Q: What surface of the target does this nanobody cover?

A: It covers a mostly helical face of the 5-bromo-4-chloroindolyl phosphate hydrolysis protein from Desulfobacteraceae, where acidic and basic side chains mingle with a few nonpolar ones. Every structure and every effect on binding discussed here is computed rather than measured.

Q: The target sequence is: MKVSWKLNMIISAAVTVGAFLAADRLLEFKWWVDTIIALVFGGIVNQLILQDKKEDHEIEMVPGLTRQEFKESMAIGKDWTRKMDRLAKSLEKSHARIAVDLHDISDMVATLFKNFETDPKDLVTTDARRLINDHLPRAHRFIEAYVTLRQAQRLSDNEQEKLTAMEDKITTIKESFAKHLEGFRNNDFTALAIEGETMETIYNLDI

The starting nanobody is: QVQLQESGGGLVQPGGSLRLSCAASGTDLSIGRVGWYRQAPGKERELVASIFRSGYTNYAESVEGRFTISRDNVKNTLYLQMNSLKPEDTAMYYCRDYRTNSWGQGTQVTVSS

A model of the two together, with the target as the first chain:
Amino acid sequence: MKVSWKLNMIISAAVTVGAFLAADRLLEFKWWVDTIIALVFGGIVNQLILQDKKEDHEIEMVPGLTRQEFKESMAIGKDWTRKMDRLAKSLEKSHARIAVDLHDISDMVATLFKNFETDPKDLVTTDARRLINDHLPRAHRFIEAYVTLRQAQRLSDNEQEKLTAMEDKITTIKESFAKHLEGFRNNDFTALAIEGETMETIYNLDI
Amino acid sequence: QVQLQESGGGLVQPGGSLRLSCAASGTDLSIGRVGWYRQAPGKERELVASIFRSGYTNYAESVEGRFTISRDNVKNTLYLQMNSLKPEDTAMYYCRDYRTNSWGQGTQVTVSS
């Protein structure tokens, strides 16, 4: 809940007046001592209790990552895995093996984002930003295109050959997400740089 | 000089529809992530929808199924089609170009009986 600066000022003033009256009544200090005590106490309450309700989304959780950016990243991961699970579910009856692969991909990505949640500093890395802004969106579009083509009512021989090639690339995508998991655990992203160029080639296919 | 200009807001009854537009100059919306945010009075600004370079889209849970983000590369314009509007959708709506971290001035959407 956001607290306006005007409301914060009013609450702080009320606390200050209350502290002055309490000091005067209980401690029998000279009026200027009571005033100093009340101002210090009111300032402490304002600083400790009331000050941080403004603009929480601008506060950095770690260097280079605001609280808002963290929330958005977590939401992207949650939405991505939910959509991938829906794609997998659509193939469970007709193509169970591929459906298992899609669920595995979803589980790997869910694990990546659970790890980001427990260690948010990994989200500021170039590799995490590339994963979220490039690899995840492109992998989903590719797999979505595969699922759409696989479910067409009538498939030519050329389309069947294309589907088989796309299935091989789904295996490559699965291996790429396994490498992301290993890379963040081991802080070694050399394989991901090479895989990123391979993913570019995959997503430039005419579908 | 990057400029983003939103339009298409207005007053609409619950259940109605609006289409927001965000025209861009000085940046190419097709090569990066672009999105719509909204801010209701007294609330934090929140992500409504974004569209990535690949065409992948992401939506806030509260608008999924009702709102559709799209991009016209020829017109360099980002759209938000808002259907089945609810009073809770009342807010100032902003477009954002993530690559340049640029924001528009906003367009007001008010959903009221």

How do they meet?

A: In the binder's CDR2, Tyr56 rests against the target's Trp80, Lys83, Pro137, His140 and Arg141. Binder Phe52 lies on target Asn133 and Pro137, and binder Asn58 hydrogen-bonds to target Asp79. The framework also takes part, with Tyr37 and Leu47 meeting target Glu72, and Glu64 forming salt bridges with target Arg82 and Arg86.

Q: With that as the baseline, what does S54Y+G55Q+Y98I do in the first round?

A: It gives a much poorer predicted binder, with no reliable placement on the target. In the baseline, binder Ser54 sits against target Arg138 and makes a backbone hydrogen bond with Arg141, while binder Gly55 and Tyr98 only graze the target. Larger side chains may crowd the CDR2 turn, but no single substitution can be blamed.

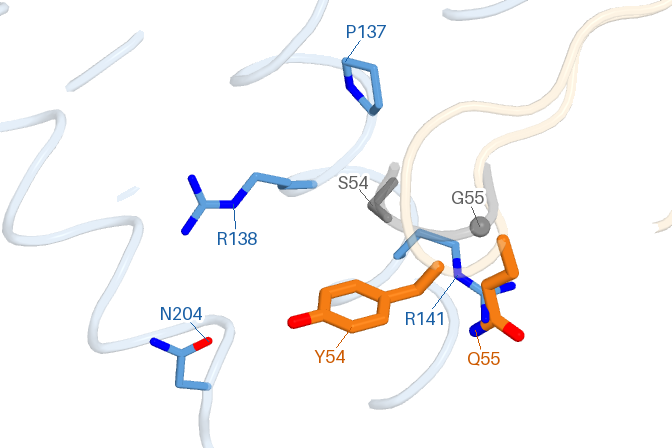
S54Y+G55Q is overlaid on the baseline pose near target Pro137, Arg138 and Arg141, with old side chains gray, new ones orange and target residues blue. These views use one predicted model apiece and draw its polar contacts as dashes; the description keeps to bonds found in a majority of the models.

Q: What about Y56F alone?

A: Predicted affinity is far lower, and no dependable pose emerges. Phenylalanine keeps the ring that lies against target Trp80 and Pro137 and lacks only the hydroxyl. That suggests the polar tip matters in a site also lined by target Lys83 and His140, although the starting contacts show no hydrogen bond from it.

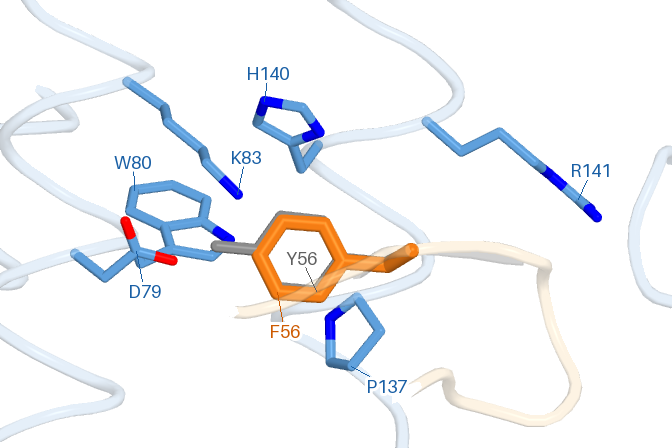
Y56F is shown among target Asp79, Trp80, Lys83, Pro137, His140 and Arg141.

Q: And R53S+N58G+Y98F?

A: This is expected to be a much weaker binder, and its position on the target is uncertain. Binder Arg53 has no consistent partner in the baseline and Tyr98 hardly reaches target Glu72. The clearest loss is the Asn58 side chain that bonds to target Asp79, though this round does not isolate it.

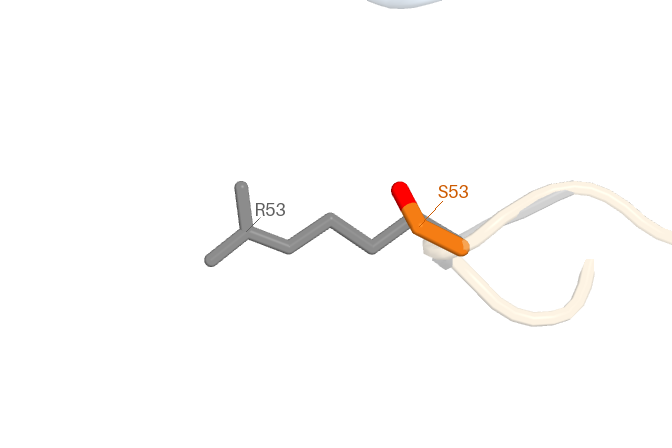
R53S is overlaid on the baseline pose, with no target residue near enough to draw.

Q: How does F52W+Y56Q+N58Y fare?

A: Predicted affinity is much lower, with no trustworthy pose. The binder loses its aromatic ring at 56 and gains bulk at 52 and 58, which face target Pro137 and Asp79 respectively. Any of these could disturb the fit of CDR2.

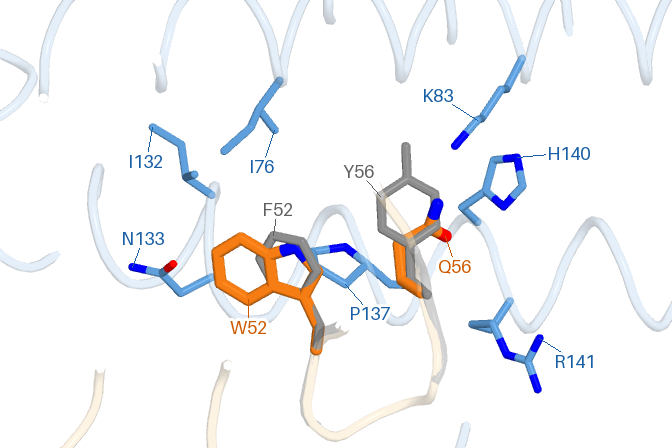
Y56Q+F52W is placed on the baseline pose beside target Ile76, Lys83, Asn133, Pro137 and His140.

Q: What comes of S54A+Y56E+Y59L?

A: It is a far poorer predicted binder and cannot be placed with confidence. Glutamate at binder position 56 might seem suited to target Lys83 and Arg141, but it lacks tyrosine's broad packing face. The substitutions at Ser54, beside target Arg138, and Tyr59, which brushes target Asp79, may also contribute.

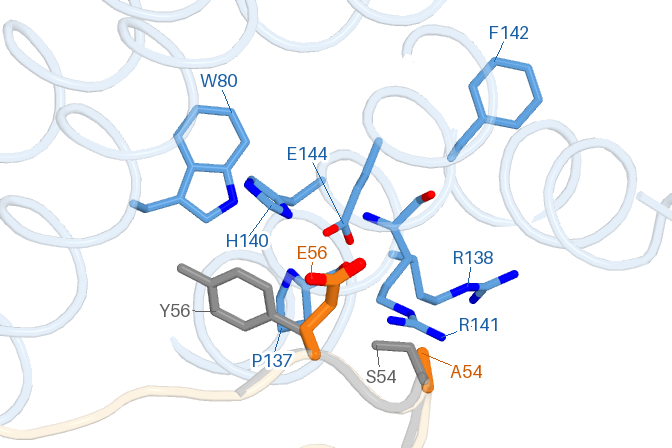
Y56E+S54A is overlaid on the baseline pose near target Trp80, Pro137, Arg138, His140 and Arg141.

Q: What does N58S do?

A: Predicted affinity is higher, and N58S joins the baseline. Serine keeps the hydrogen bond to target Asp79 with a shorter side chain. Elsewhere, Arg33 in CDR1 gains a hydrogen bond to target Asn133, and binder Phe52 now reaches target Ile76. The smaller donor may let the binder settle closer.

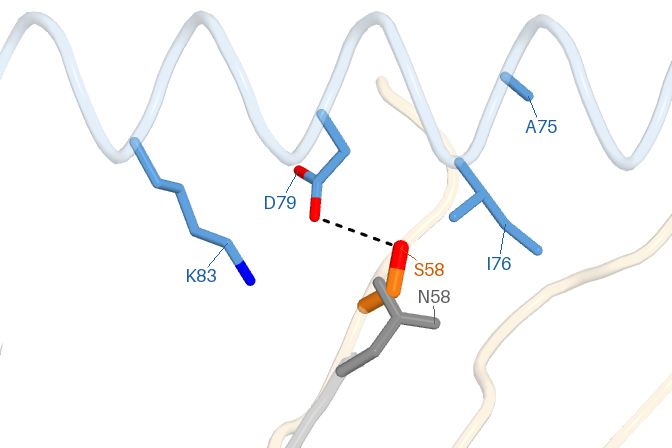
N58S is shown with target Ala75, Ile76, Asp79 and Lys83.

Q: How does G55D+Y59L+R96P compare with that baseline?

A: It is expected to be a far weaker binder, without a reliable pose. The original residues only skim target Arg141, Asp79 and Glu72, so lost contacts explain little. Replacing a turn glycine or putting proline at the base of CDR3 could strain the binder's backbone.

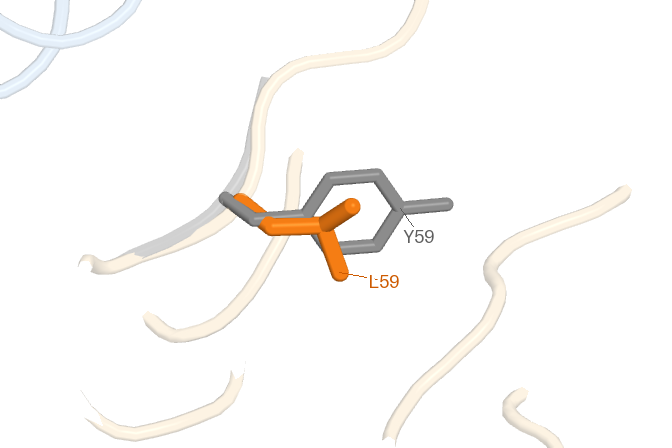
Y59L is set on the baseline pose, with no target residue within drawing range.

Q: And R33K+S58A+R96Y?

A: Predicted affinity is much lower, and the placement is unresolved. Alanine cannot make binder Ser58's hydrogen bond to target Asp79, and lysine may not reproduce binder Arg33's bond to target Asn133. Position 96 also loses its charge, so the causes are entangled.

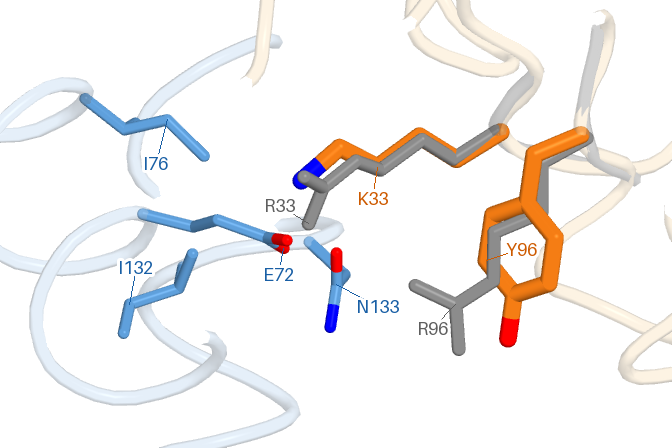
R33K+R96Y is overlaid on the baseline pose near target Glu72, Ile76, Ile132 and Asn133.

Q: What happens with Y56I+S58D+Y98H?

A: The result is a much poorer predicted binder, modelled at a different site. Binder Ile56 lies against target Glu92 and His103, Asp58 pairs with target Arg97, and His98 grazes target Arg185. At the original site, the missing ring and an acid facing target Asp79 are both plausible penalties. A new salt bridge is therefore no proof of improvement.

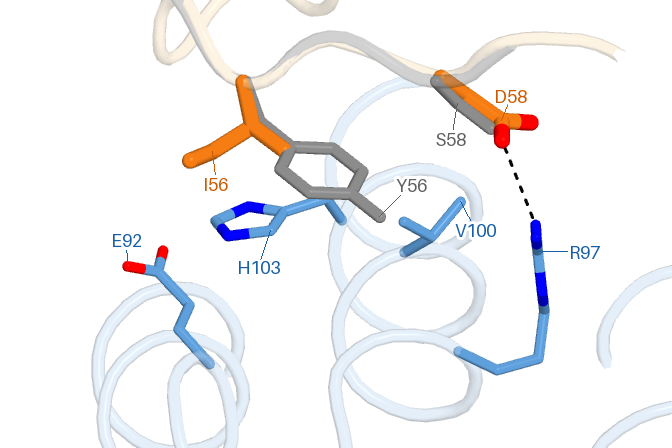
Y56I+S58D appears with target Glu92, Arg97, Val100 and His103, with the old binder overlaid on the new pose.

Q: What about R96A by itself?

A: It is expected to be a weaker binder, and the pose changes. Binder Arg96 only brushes target Glu72, and alanine has no lasting contact. A positive charge may help near this acidic patch, or the long side chain may support CDR3, but the contacts do not settle it.

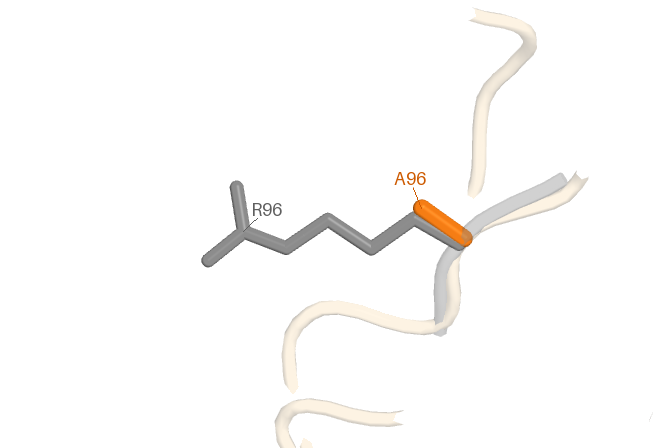
R96A is shown with the old binder overlaid on the new pose and no target residue close enough to draw.

Q: How does Y56L do?

A: Predicted affinity is far lower, with no convincing pose. Leucine is hydrophobic but has neither the hydroxyl nor the flat ring that binder Tyr56 presents to target Trp80, Pro137 and His140. Taken with Y56F, this suggests that nonpolar bulk is not enough.

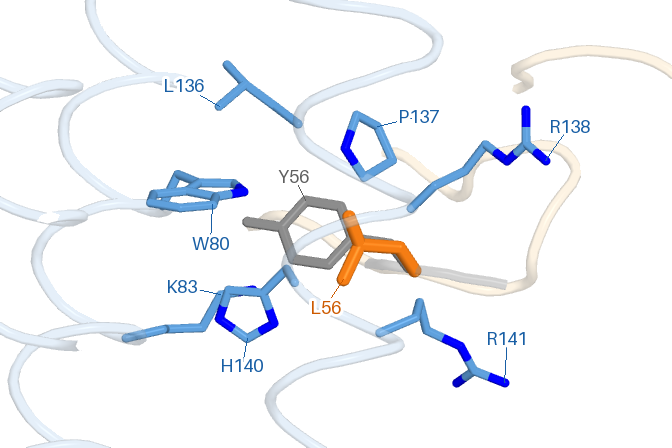
Y56L is placed on the baseline pose among target Trp80, Lys83, Pro137, His140 and Arg141.

Q: And S58V?

A: This is a poorer predicted binder. Valine cannot hydrogen-bond through its side chain and makes only glancing contact with target Asp79 and Lys83. Binder Phe52 loses target Ile76, and binder Glu64 loses target Arg86. New salt bridges from binder Glu44 and Glu61 to target Arg67 and Arg82, respectively, apparently do not compensate.

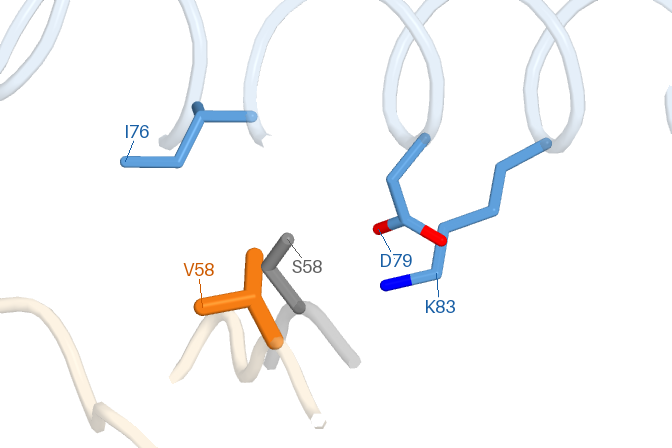
S58V is shown beside target Ile76, Asp79 and Lys83.

Q: What does R53L+S54R+Y56G give?

A: It is expected to be a much weaker binder, and no pose is well supported. In this baseline, binder Arg53 forms a salt bridge with target Asp134, though it also lies near the like-charged Arg138. The substitutions remove that bridge, add a positive charge beside target Arg138 and Arg141, and delete the binder's Tyr56 ring. Each could be costly.

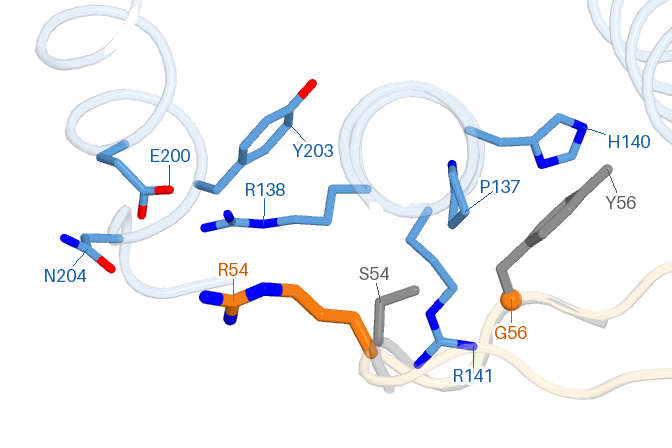
Y56G+S54R is overlaid on the baseline pose near target Pro137, Arg138, His140 and Arg141.

Q: What about S54Q+R96K+Y98V?

A: Predicted affinity is much higher, and all three substitutions enter the baseline. Where binder Ser54 leans on target Arg138, Gln54 hydrogen-bonds to target Asp134 and the backbone of Asn133, rests on Pro137, and keeps the backbone bond with Arg141. Glutamine's length and neutral amide seem suited to reaching polar groups in this mixed-charge patch.

In CDR3, Lys96 lightly touches target Gln68 and Glu69 instead of Glu72, and Val98 stays marginal at Glu72. Binder Glu44 gains a salt bridge with target Arg67 and binder Glu61 meets target Arg82, while binder Arg45 loses its backbone bond to target Gln68. The contacts point toward Gln54, but the gain can be assigned only to the set.

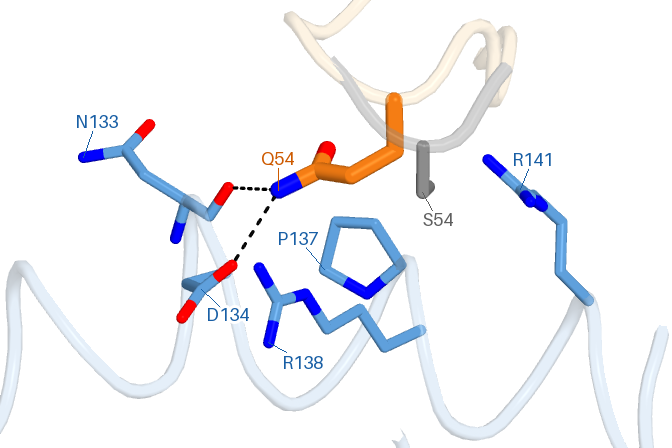
S54Q is shown with target Asn133, Asp134, Pro137, Arg138 and Arg141.

Q: What does S58G do to this baseline?

A: It makes a far poorer predicted binder with no dependable placement. Glycine removes the hydroxyl that bonds to target Asp79 and may also loosen the binder's backbone. Like S58V, it argues for a hydrogen-bonding side chain here.

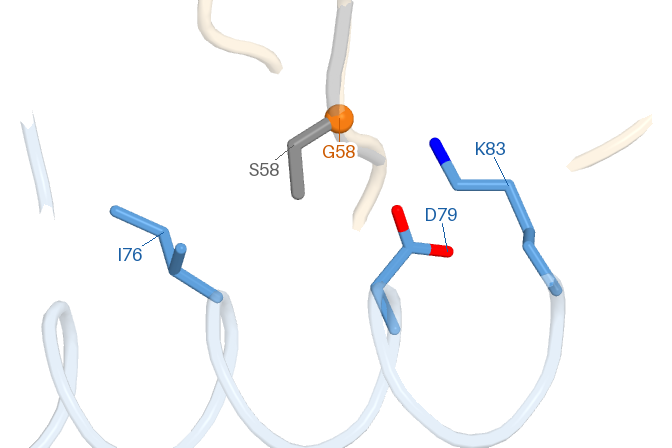
S58G is set on the baseline pose near target Ile76, Asp79 and Lys83.

Q: And Y56F+Y59F+V98I?

A: Predicted affinity is much lower, and the binder moves. In the baseline, binder Tyr56 hydrogen-bonds to target Lys83, and Tyr59 has a backbone bond to target Asp79. In the variant, Phe56 lies against target Glu92, Ala99, Val100 and His103, while binder Phe59 and Ile98 have no consistent partners. Losing the hydroxyl at 56 is a likely cause, given the earlier round with Y56F alone.

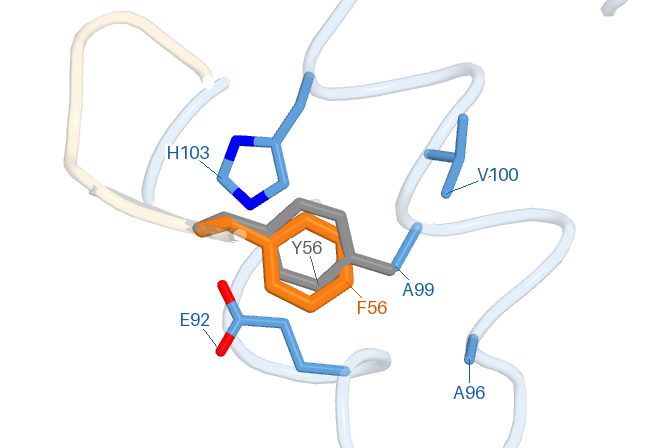
Y56F appears with target Glu92, Ala99, Val100 and His103, with the old binder overlaid on the new pose.

Q: Which design is best overall?

A: The one carrying S54Q+N58S+R96K+Y98V, which has a confidently modelled interface and is expected to be a much stronger binder than the start. Its sequence is: QVQLQESGGGLVQPGGSLRLSCAASGTDLSIGRVGWYRQAPGKERELVASIFRQGYTSYAESVEGRFTISRDNVKNTLYLQMNSLKPEDTAMYYCKDVRTNSWGQGTQVTVSS

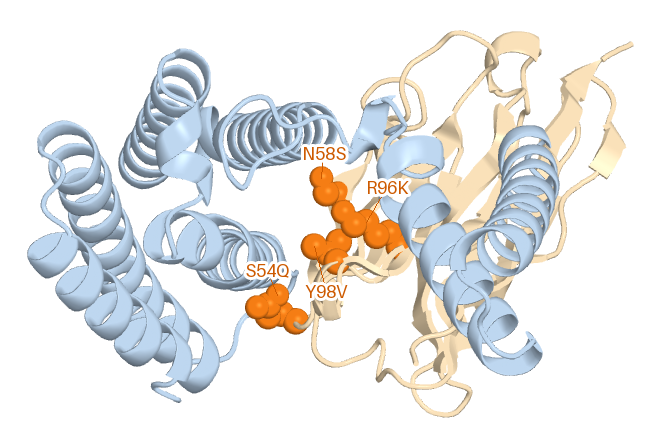
The whole final complex has the target in pale blue, the binder in pale orange and the side chains that differ from the start as orange spheres.

Q: What does this target want from a binder?

A: The predictions favor an interface built around CDR2. They favor tyrosine at 56, with its ring against target Trp80, Pro137 and His140 and a hydrogen bond to Lys83. At binder position 58 they favor a small donor, serine, facing target Asp79. Glutamine at 54, reaching target Asn133 and Asp134, is favored in company with binder Lys96 and Val98.

Binder Phe52 and Arg33 add contacts with target Ile76 and Asn133, framework Tyr37 bonds to target Glu72, and the framework glutamates at 44, 61 and 64 pair with basic target residues, though none of these is tested alone. The predictions argue against replacing binder Tyr56, even with phenylalanine, against valine or glycine at 58, and against trimming the basic side chain at 96 to alanine, however slight its contacts look.